Interviewer: The target is an ABC-type transport auxiliary lipoprotein component domain-containing protein from Alcaligenaceae: MLLLKTGRVLLAAMTLAGLTACATDAERYYSLQPAASGGADQTRTQDGFDYVISVRPVQVPAQLDRSQIVLKGRSGDVSVLNASLWASPLPDELRLAVSSVLTQRLGVPDLPLSAVPDGLRVWLVNLDVQRFDSVYNAASVIDVTWRLQGQTGTTDKAPTSVCRATMSKTVGTGLAPLIDTHRESLQVLAGLIAQQISAAQAQPNGNIAPPAQLNVPGLVFQGCAQAKA

The starting design is a 79-residue minibinder: SEWLLVLFRLTEDQKRALVRAARAAGLEVEVGPPTPNPDAVLDDAPDDDPDDERYVWQLNVRADDDGDALRALLRRVRR

Modelled complex:
């Protein structure tokens, strides 16, 4: 009688320990998209847009073309995190982040090119991310070159601009403040793109000026190359 | 069509390197006048402070029908 009662208590304790072990190692997923994108209702069914955008696949350095968050040490060492992941592979997260900022600020949809109605102007947005440094407890560095092309029925003579900028910001302690700082820096960089598109839409010839509001903490604007008509 | 590259807030070393690269590529380059660096320390800096950039430079680079050369030059700008 006593041995049977002791055996039940030991079995119950082992079962409980097993359940707690299974609950202790959840992967964490992080997004670069802006929080609270409640502006989706401002894109409710309106007849016609003056233009749309198309954000193309984003290019990143090969070592960052993954879902794992990659940290850079101060000495240049690299740590790939196996339990802290982007919600999508980093190129896709960057595309969605930029698309979200642009659609919200411009009030127009982001469409694949095949979905753009004939005769509607489309702004092609291409990003080449040269640096995306996640320096743990230290810095966020994003160095991007972007191309803008405004197309209406022809691709050969579209207004074109290629610009480069870098955002460098110090970050707080932990992974979440680092990612928050990346998100803020992407909002600044995508804001420059939105300003260029908005200004170009106001020009009769559709020529693309460089962004004008460059006095932002942590922003270094290297320059633009533009085709003149 | 004509392409125009404008580069802003270059250090003197960056300006020299980019002028050399643009001329080696056969591109037309114009160096703007230096302007005060808004981030510079303007107090009495030590004579041997190599990072005290008091002035920054603008570069204008032109190419006929060859935006790729200008985009390559833009990608060379470091830090």
């Amino acid at each position: 009688m006593l041995l049977l009662k002791t055996g039940r208590v030991l079995l119950a304790a082992m079962t409980l320990a097993g359940l707690t072990a299974c609950a202790t190692d959840a992967e964490r997923y992080y997004s670069l998209q802006p929080a609270a994108s409640g502006g989706a209702d401002q894109t409710r069914t309106q007849d016609g847009f003056d233009y749309v955008i198309s954000v193309r696949p984003v290019q990143v350095p090969a070592q960052l073309d993954r879902s794992q968050i990659v940290l850079k040490g101060r000495s240049g060492d690299v740590s790939v995190l196996n339990a802290s992941l982007w919600a999508s592979p980093l190129p896709d997260e960057l595309r969605l982040a930029v698309s979200s900022v642009l659609t919200q600020r411009l009030g127009v949809p982001d469409l694949p090119l095949s979905a753009v109605p004939d005769g509607l102007r489309v702004w092609l947005v291409n990003l080449d991310v040269q640096r995306f440094d996640s320096v743990y407890n230290a810095a966020s560095v994003i160095d991007v070159t972007w191309r803008l092309q405004g197309q209406t029925g022809t691709t050969d003579k579209a207004p074109t601009s290629v610009c480069r900028a870098t955002m460098s910001k110090t970050v707080g302690t932990g992974l979440a403040p680092l990612i928050d700082t990346h998100r803020e820096s992407l909002q600044v960089l995508a804001g420059l793109i939105a300003q260029q598109i908005s200004a170009a839409q106001a020009q009769p010839n559709g020529n693309i000026a460089p962004p004008a509001q460059l006095n932002v903490p942590g922003l270094v604007f290297q320059g633009c190359a533009q085709a003149k008509a | 069509s004509e392409w125009l590259l404008v580069l802003f807030r270059l250090t003197e070393d960056q300006k020299r390197a980019l002028v050399r690269a643009a001329r080696a590529a056969g591109l037309e380059v114009e160096v703007g006048p230096p302007t005060p660096n808004p981030d510079a320390v303007l107090d009495d800096a030590p004579d041997d402070d190599p990072d005290d950039e008091r002035y920054v430079w603008q570069l204008n680079v032109r190419a006929d029908d060859d935006g790729d050369a200008l985009r390559a030059l833009l990608r060379r700008v470091r830090r």

Where do they meet?

Designer: Binder strand 1 pairs with a target strand, with backbone hydrogen bonds from Leu4, Val6 and Phe8 to the target's Gln226, Cys224 and Gln222, respectively. Binder helix 2 and the following loop lie across target Val162 to Arg164. These structures are computed, and every change in binding is likewise a prediction rather than a measurement.

Interviewer: What does p.Leu7Lys do in binder strand 1?

Designer: It is predicted to impair binding. Leu7 only grazes target Gln222 and Gly223, yet with lysine the binder cannot be placed reliably. Leucine may support the binder's own fold. The starting design remains the incumbent, our best so far.

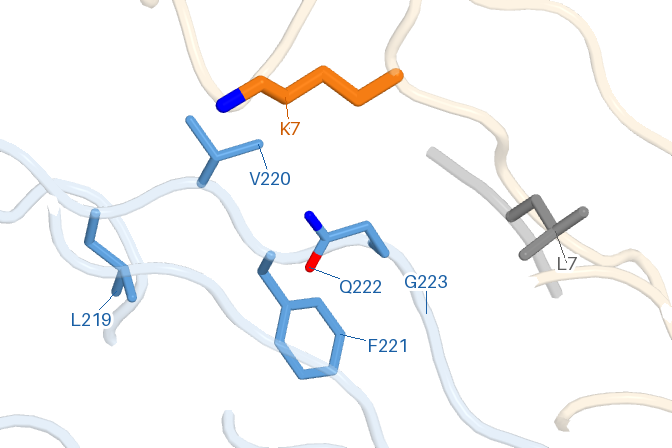
The p.Leu7Lys swap overlaid on the earlier pose, old side chain gray and new orange, with target Leu219 to Gly223 in blue. Each close-up shows one of several predicted models, with close polar atoms joined by dashes; only those that persist from model to model count as bonds in the text.

Interviewer: And p.Leu7Thr?

Designer: That also comes out behind, with an uncertain pose. Threonine generally suits strands, so the problem it shares with lysine may be the loss of leucine's hydrophobic bulk.

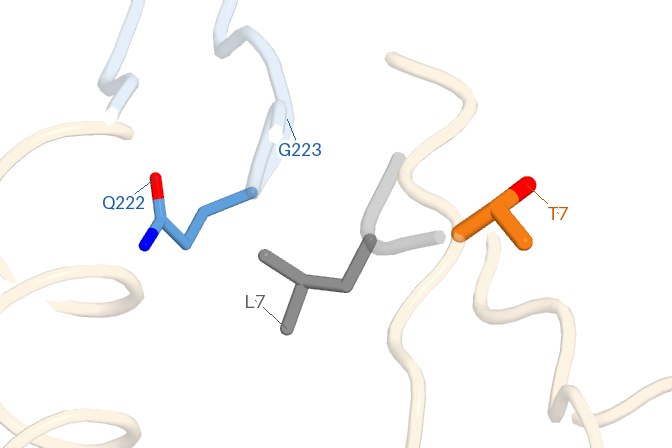
The p.Leu7Thr swap overlaid on the earlier pose, beside target Gln222 and Gly223.

Interviewer: What about p.Glu2Val, where the strand begins?

Designer: Predicted affinity decreases. Glu2 brushes target Gln226, Ala227 and Lys228, while the valine candidate has no dependable pose. Such faint contacts do not explain the loss.

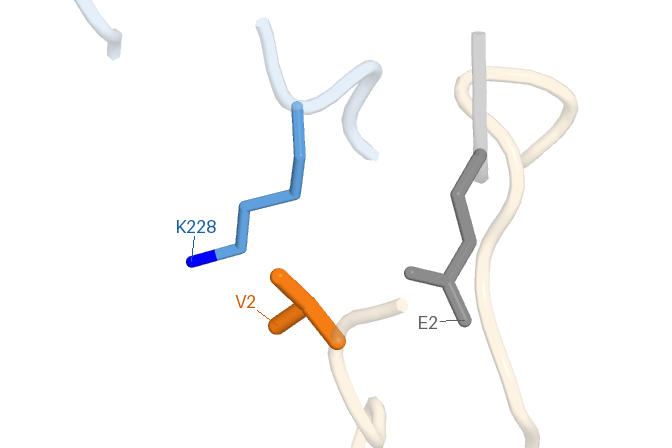
The p.Glu2Val swap overlaid on the earlier pose, near target Lys228.

Interviewer: How does p.Val6Thr fare, farther along?

Designer: It is predicted to improve binding and becomes the incumbent. Both residues make the same backbone hydrogen bond with target Cys224. Threonine keeps valine's branched shape and adds a hydroxyl, but no new contact accounts for the gain.

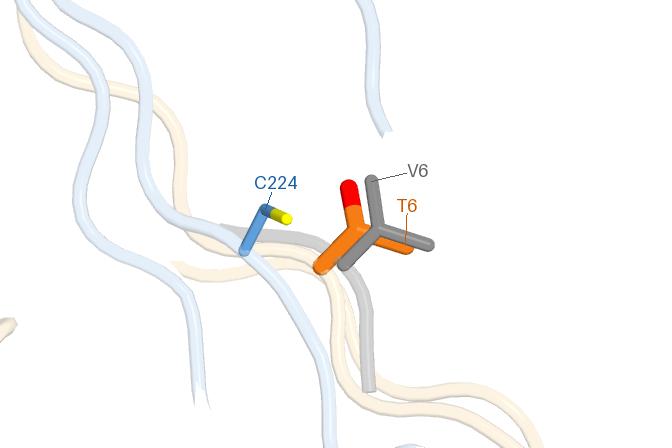
The p.Val6Thr swap beside target Cys224.

Interviewer: And p.Phe8Ile, in the same strand?

Designer: This swap is expected to reduce affinity. Phe8 rests against target Phe221 and Gly223. Isoleucine keeps the Phe221 contact and the backbone bond to target Gln222 but loses Gly223, and binder Leu74 loses its packing against Gln222. A flat ring probably covers the surface over glycine better.

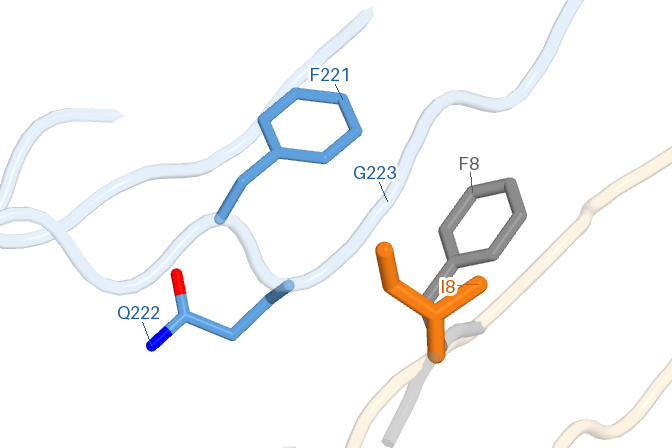
The p.Phe8Ile swap with target Phe221, Gln222 and Gly223.

Interviewer: What happens with p.Asp68Glu in helix 2?

Designer: Predicted affinity increases, so the swap is kept. Neither residue contacts the target steadily, and a salt bridge from binder Arg75 to target Asp128 is lost, so the contacts offer no explanation. Glutamate's greater preference for helices might contribute.

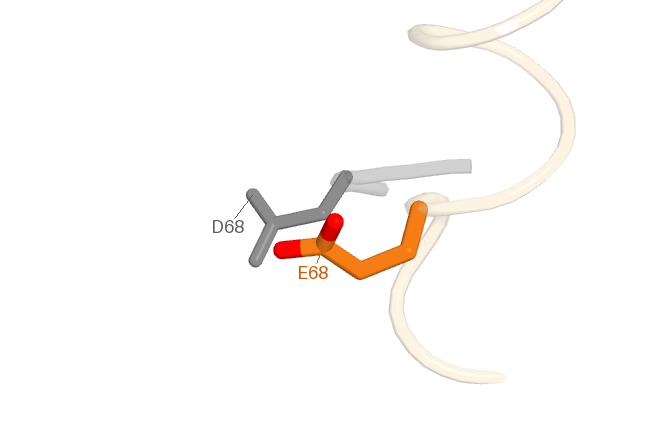
The p.Asp68Glu swap, with no target residue near enough to draw.

Interviewer: And p.Arg76Trp, at that helix's end?

Designer: It comes out far behind in the prediction. Arg76 only skims target Arg164, and with tryptophan there is no trustworthy pose. A bulky, rigid ring may fit poorly where a flexible, charged chain sits.

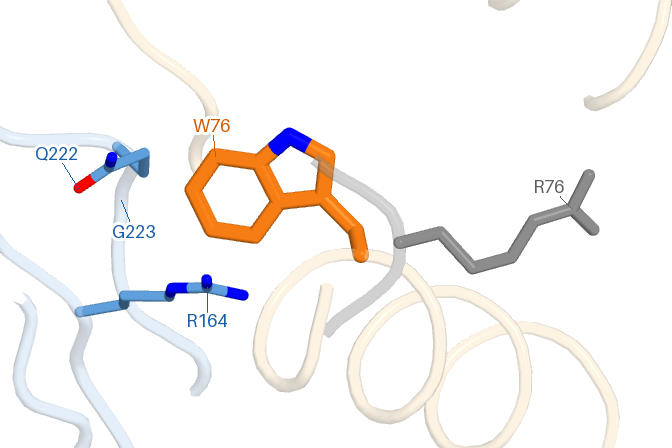
The p.Arg76Trp swap near target Arg164, Gln222 and Gly223.

Interviewer: How about p.Trp3Val + p.Leu4Glu + p.Leu74Met, spanning strand 1 and helix 2?

Designer: Together they are expected to reduce affinity greatly. In the incumbent, Trp3 covers target Thr160 and Ala225 to Ala227, Leu4 pairs with target Gln226, and Leu74 nestles against target Val162 to Arg164 and Gly223. The candidate cannot be positioned reliably. Disturbed packing is plausible, but this result alone implicates no single swap.

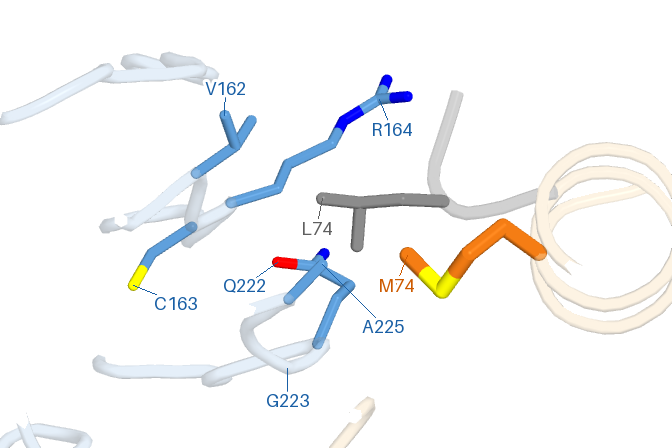
The p.Leu74Met swap amid target Val162 to Arg164, Gln222, Gly223 and Ala225.

Interviewer: What does p.Leu4Glu do alone?

Designer: Predicted affinity is about unchanged, so Leu4 stays. Glutamate preserves the backbone bond to target Gln226 and adds a salt bridge to target Lys228, perhaps offset by the cost of shedding water. This points to the swaps at binder positions 3 and 74 in the previous candidate, without separating them.

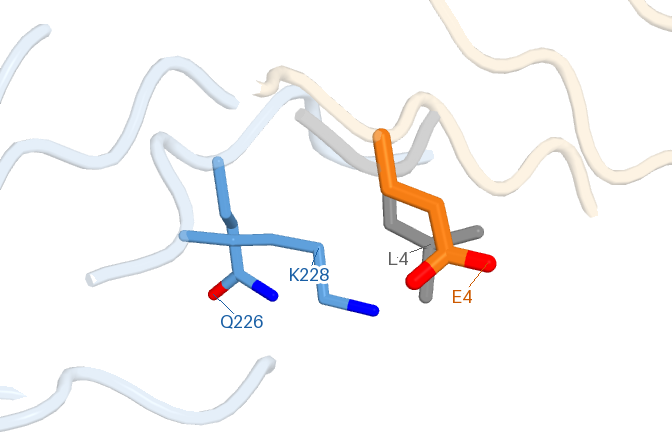
The p.Leu4Glu swap with target Gln226 and Lys228.

Interviewer: And p.Asn37Asp, in a binder loop?

Designer: It comes out about level in the prediction and is not kept. Neither residue has a lasting target contact, so the added charge presumably matters little.

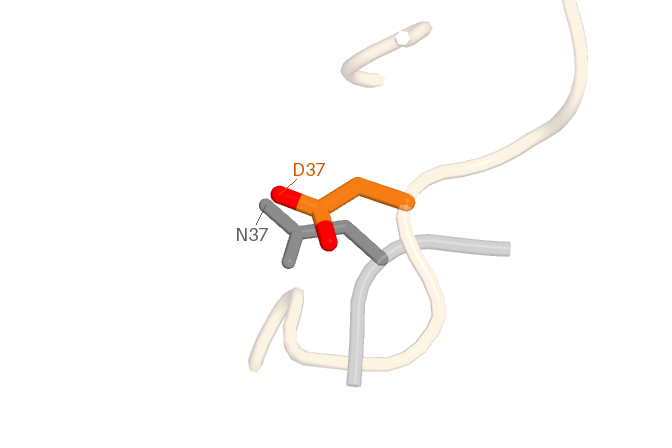
The p.Asn37Asp swap, with no target residue within drawing range.

Interviewer: What about p.Arg71Ile in helix 2?

Designer: This candidate is expected to enhance affinity and takes over as incumbent. Arg71 leans on target Val162 but puts its positive charge near target Arg147. Isoleucine retains the Val162 contact, probably relieving repulsion while giving valine a hydrophobic partner.

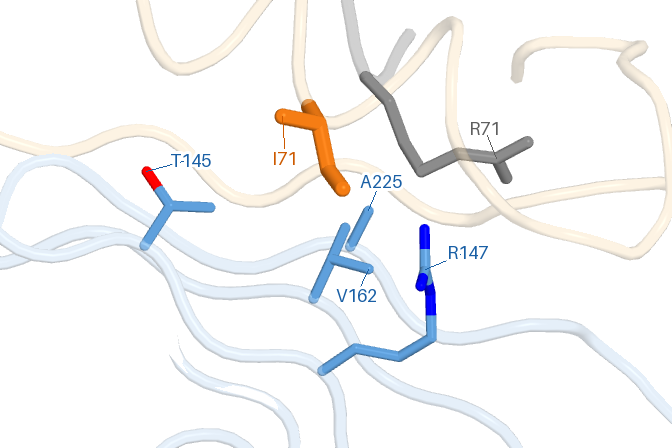
The p.Arg71Ile swap among target Thr145, Arg147, Val162 and Ala225.

Interviewer: Back in strand 1, how does p.Leu5Phe fare?

Designer: Predicted affinity decreases sharply. Leu5 sits against target Ala225, and phenylalanine leaves the pose unresolved. Both are hydrophobic, so the ring is probably too large or awkwardly shaped for this space.

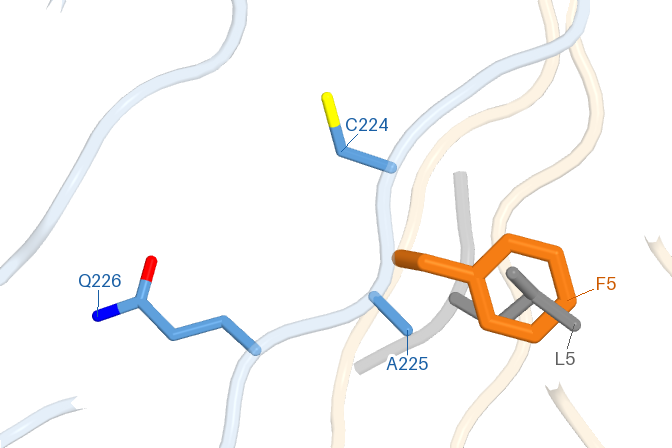
The p.Leu5Phe swap beside target Cys224, Ala225 and Gln226.

Interviewer: And p.Ile71Asn in helix 2?

Designer: It is predicted to impair binding severely. Isoleucine's packing against target Val162 dwindles to a glancing touch. Asparagine is also uncharged, which suggests that avoiding repulsion is insufficient and that nonpolar contact matters here, even the kind arginine's long chain supplies.

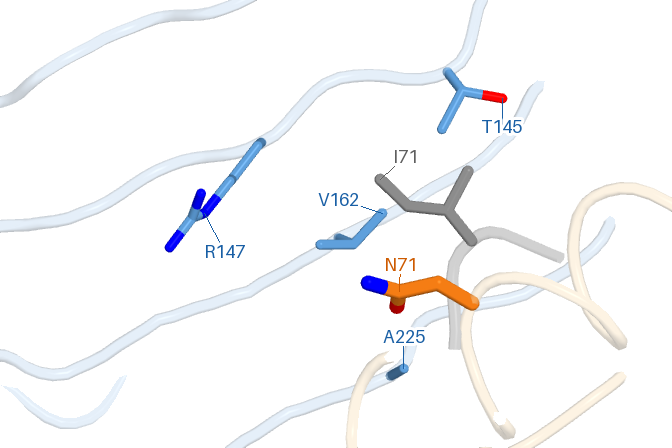
The p.Ile71Asn swap among target Thr145, Arg147, Val162 and Ala225.

Interviewer: What does p.Glu2Phe do in strand 1?

Designer: Predicted binding hardly changes, and Glu2 stays. In this comparison both residues lie against target Lys228 and share a backbone bond with it, while binder Leu4 gains packing there. The negative charge therefore seems dispensable, and its removal is unlikely to explain the valine result.

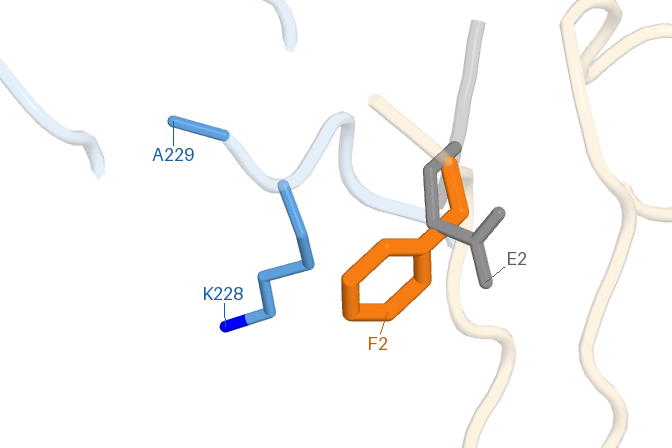
The p.Glu2Phe swap near target Lys228 and Ala229.

Interviewer: How about p.Phe8Tyr + p.Asp13Arg + p.Arg78Pro?

Designer: The candidate comes out ahead in the prediction, and all three swaps enter the incumbent. Tyr8 keeps the ring against target Phe221 and Gly223 and the backbone bond to Gln222, though contact with target Leu214 goes. Position 13, in helix 1, has no stable target contact either way, and Pro78, in the terminal loop, gives up arginine's faint touch on Gln222. The contacts do not explain the gain, and no swap can take individual credit.

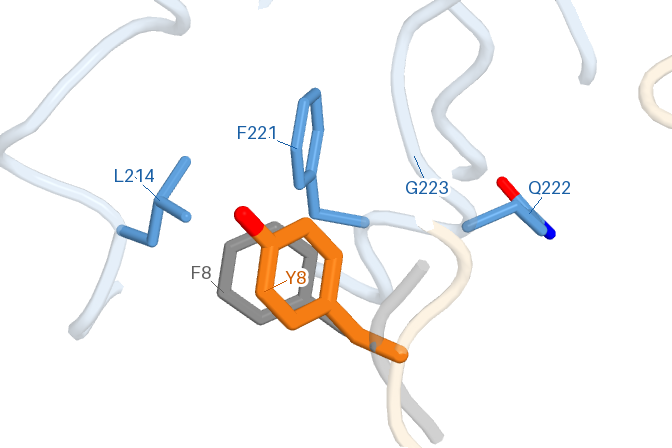
The p.Phe8Tyr swap with target Leu214 and Phe221 to Gly223.

Interviewer: And p.Glu2Gln + p.Arg76Lys + p.Arg79Val?

Designer: Expected affinity stays much the same, so the incumbent stands. Like their predecessors, Gln2 brushes target Gln226 to Lys228 and Lys76 skims target Arg164. At the binder's tail, Val79 trades arginine's light contacts with target Arg131, Asp143 and Arg164 for packing against Thr166. Binder Arg75 also gains a backbone hydrogen bond to target Gln130, but together these changes bring no clear advantage.

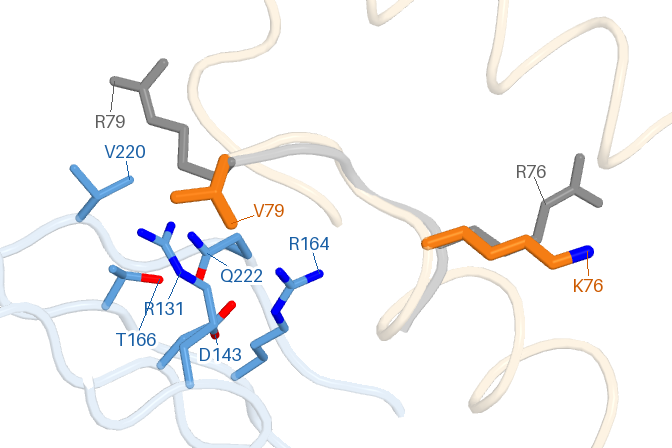
The p.Arg76Lys + p.Arg79Val swaps near target Arg131, Asp143, Arg164 and Thr166.

Interviewer: What happens with p.Leu7Pro in strand 1?

Designer: It is expected to reduce affinity drastically. Leucine's slight contact with target Gln222 and Gly223 gives way to an undetermined pose. Besides removing bulk, proline lacks a backbone NH and tends to bend strands, so it may disrupt the pairing on either side.

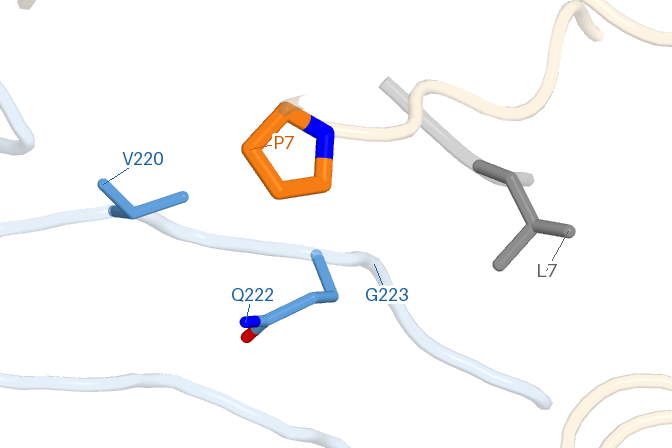
The p.Leu7Pro swap overlaid on the earlier pose, near target Val220, Gln222 and Gly223.

Interviewer: And p.Val77Trp, in the loop after helix 2?

Designer: In the prediction it falls far behind. Tryptophan keeps the backbone hydrogen bond to target Arg164 but loses valine's packing against target Gln222. The binder shifts, and its Leu74 loses contact with target Gly223, suggesting that the large ring displaces the neighbouring helix.

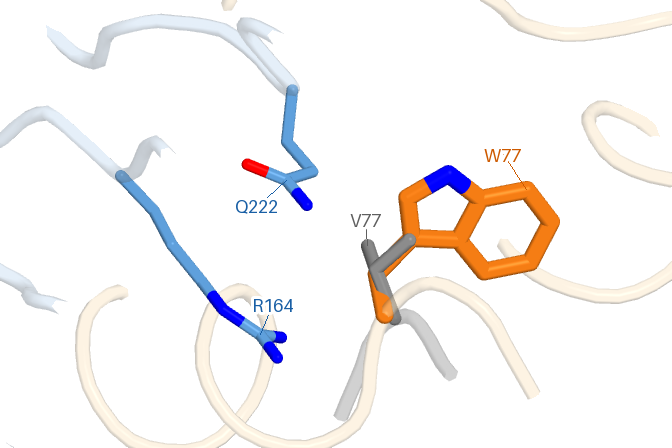
The p.Val77Trp swap beside target Arg164 and Gln222.

Interviewer: Which design is best overall?

Designer: The one carrying p.Val6Thr + p.Phe8Tyr + p.Asp13Arg + p.Asp68Glu + p.Arg71Ile + p.Arg78Pro. It is predicted to bind far better than the start, with a confidently modelled interface.

Its sequence is: SEWLLTLYRLTERQKRALVRAARAAGLEVEVGPPTPNPDAVLDDAPDDDPDDERYVWQLNVRADDDGEALIALLRRVPR

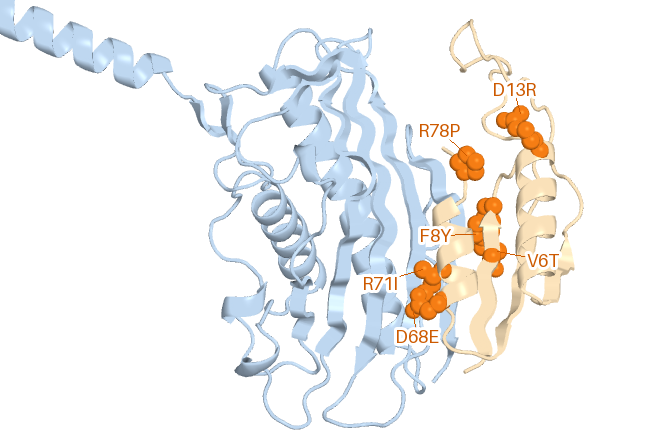
The whole final complex, target pale blue and binder pale orange, with side chains that differ from the start as orange spheres.

Interviewer: What does this target want from a binder?

Designer: The predictions favor a strand paired through binder positions 4, 6 and 8 with target Gln226, Cys224 and Gln222. Along it, they favor leucine at 5 against target Ala225, threonine at 6, leucine at 7 and an aromatic ring at 8 over target Phe221 and Gly223. Binder Trp3 and Leu74 pack broadly and seem worth preserving, although neither is changed alone.

On the helical side, they favor glutamate at 68, hydrophobic isoleucine at 71 against target Val162, and compact valine at 77 against target Gln222. Binder residues 74, 75 and 77 hold target Arg164 through backbone hydrogen bonds, and in the final model Arg75 forms a salt bridge with target Asp128.

They disfavor large rings at binder positions 5, 76 and 77, valine at 2, lysine, threonine or proline at 7, and either a positive charge or a short polar side chain at 71.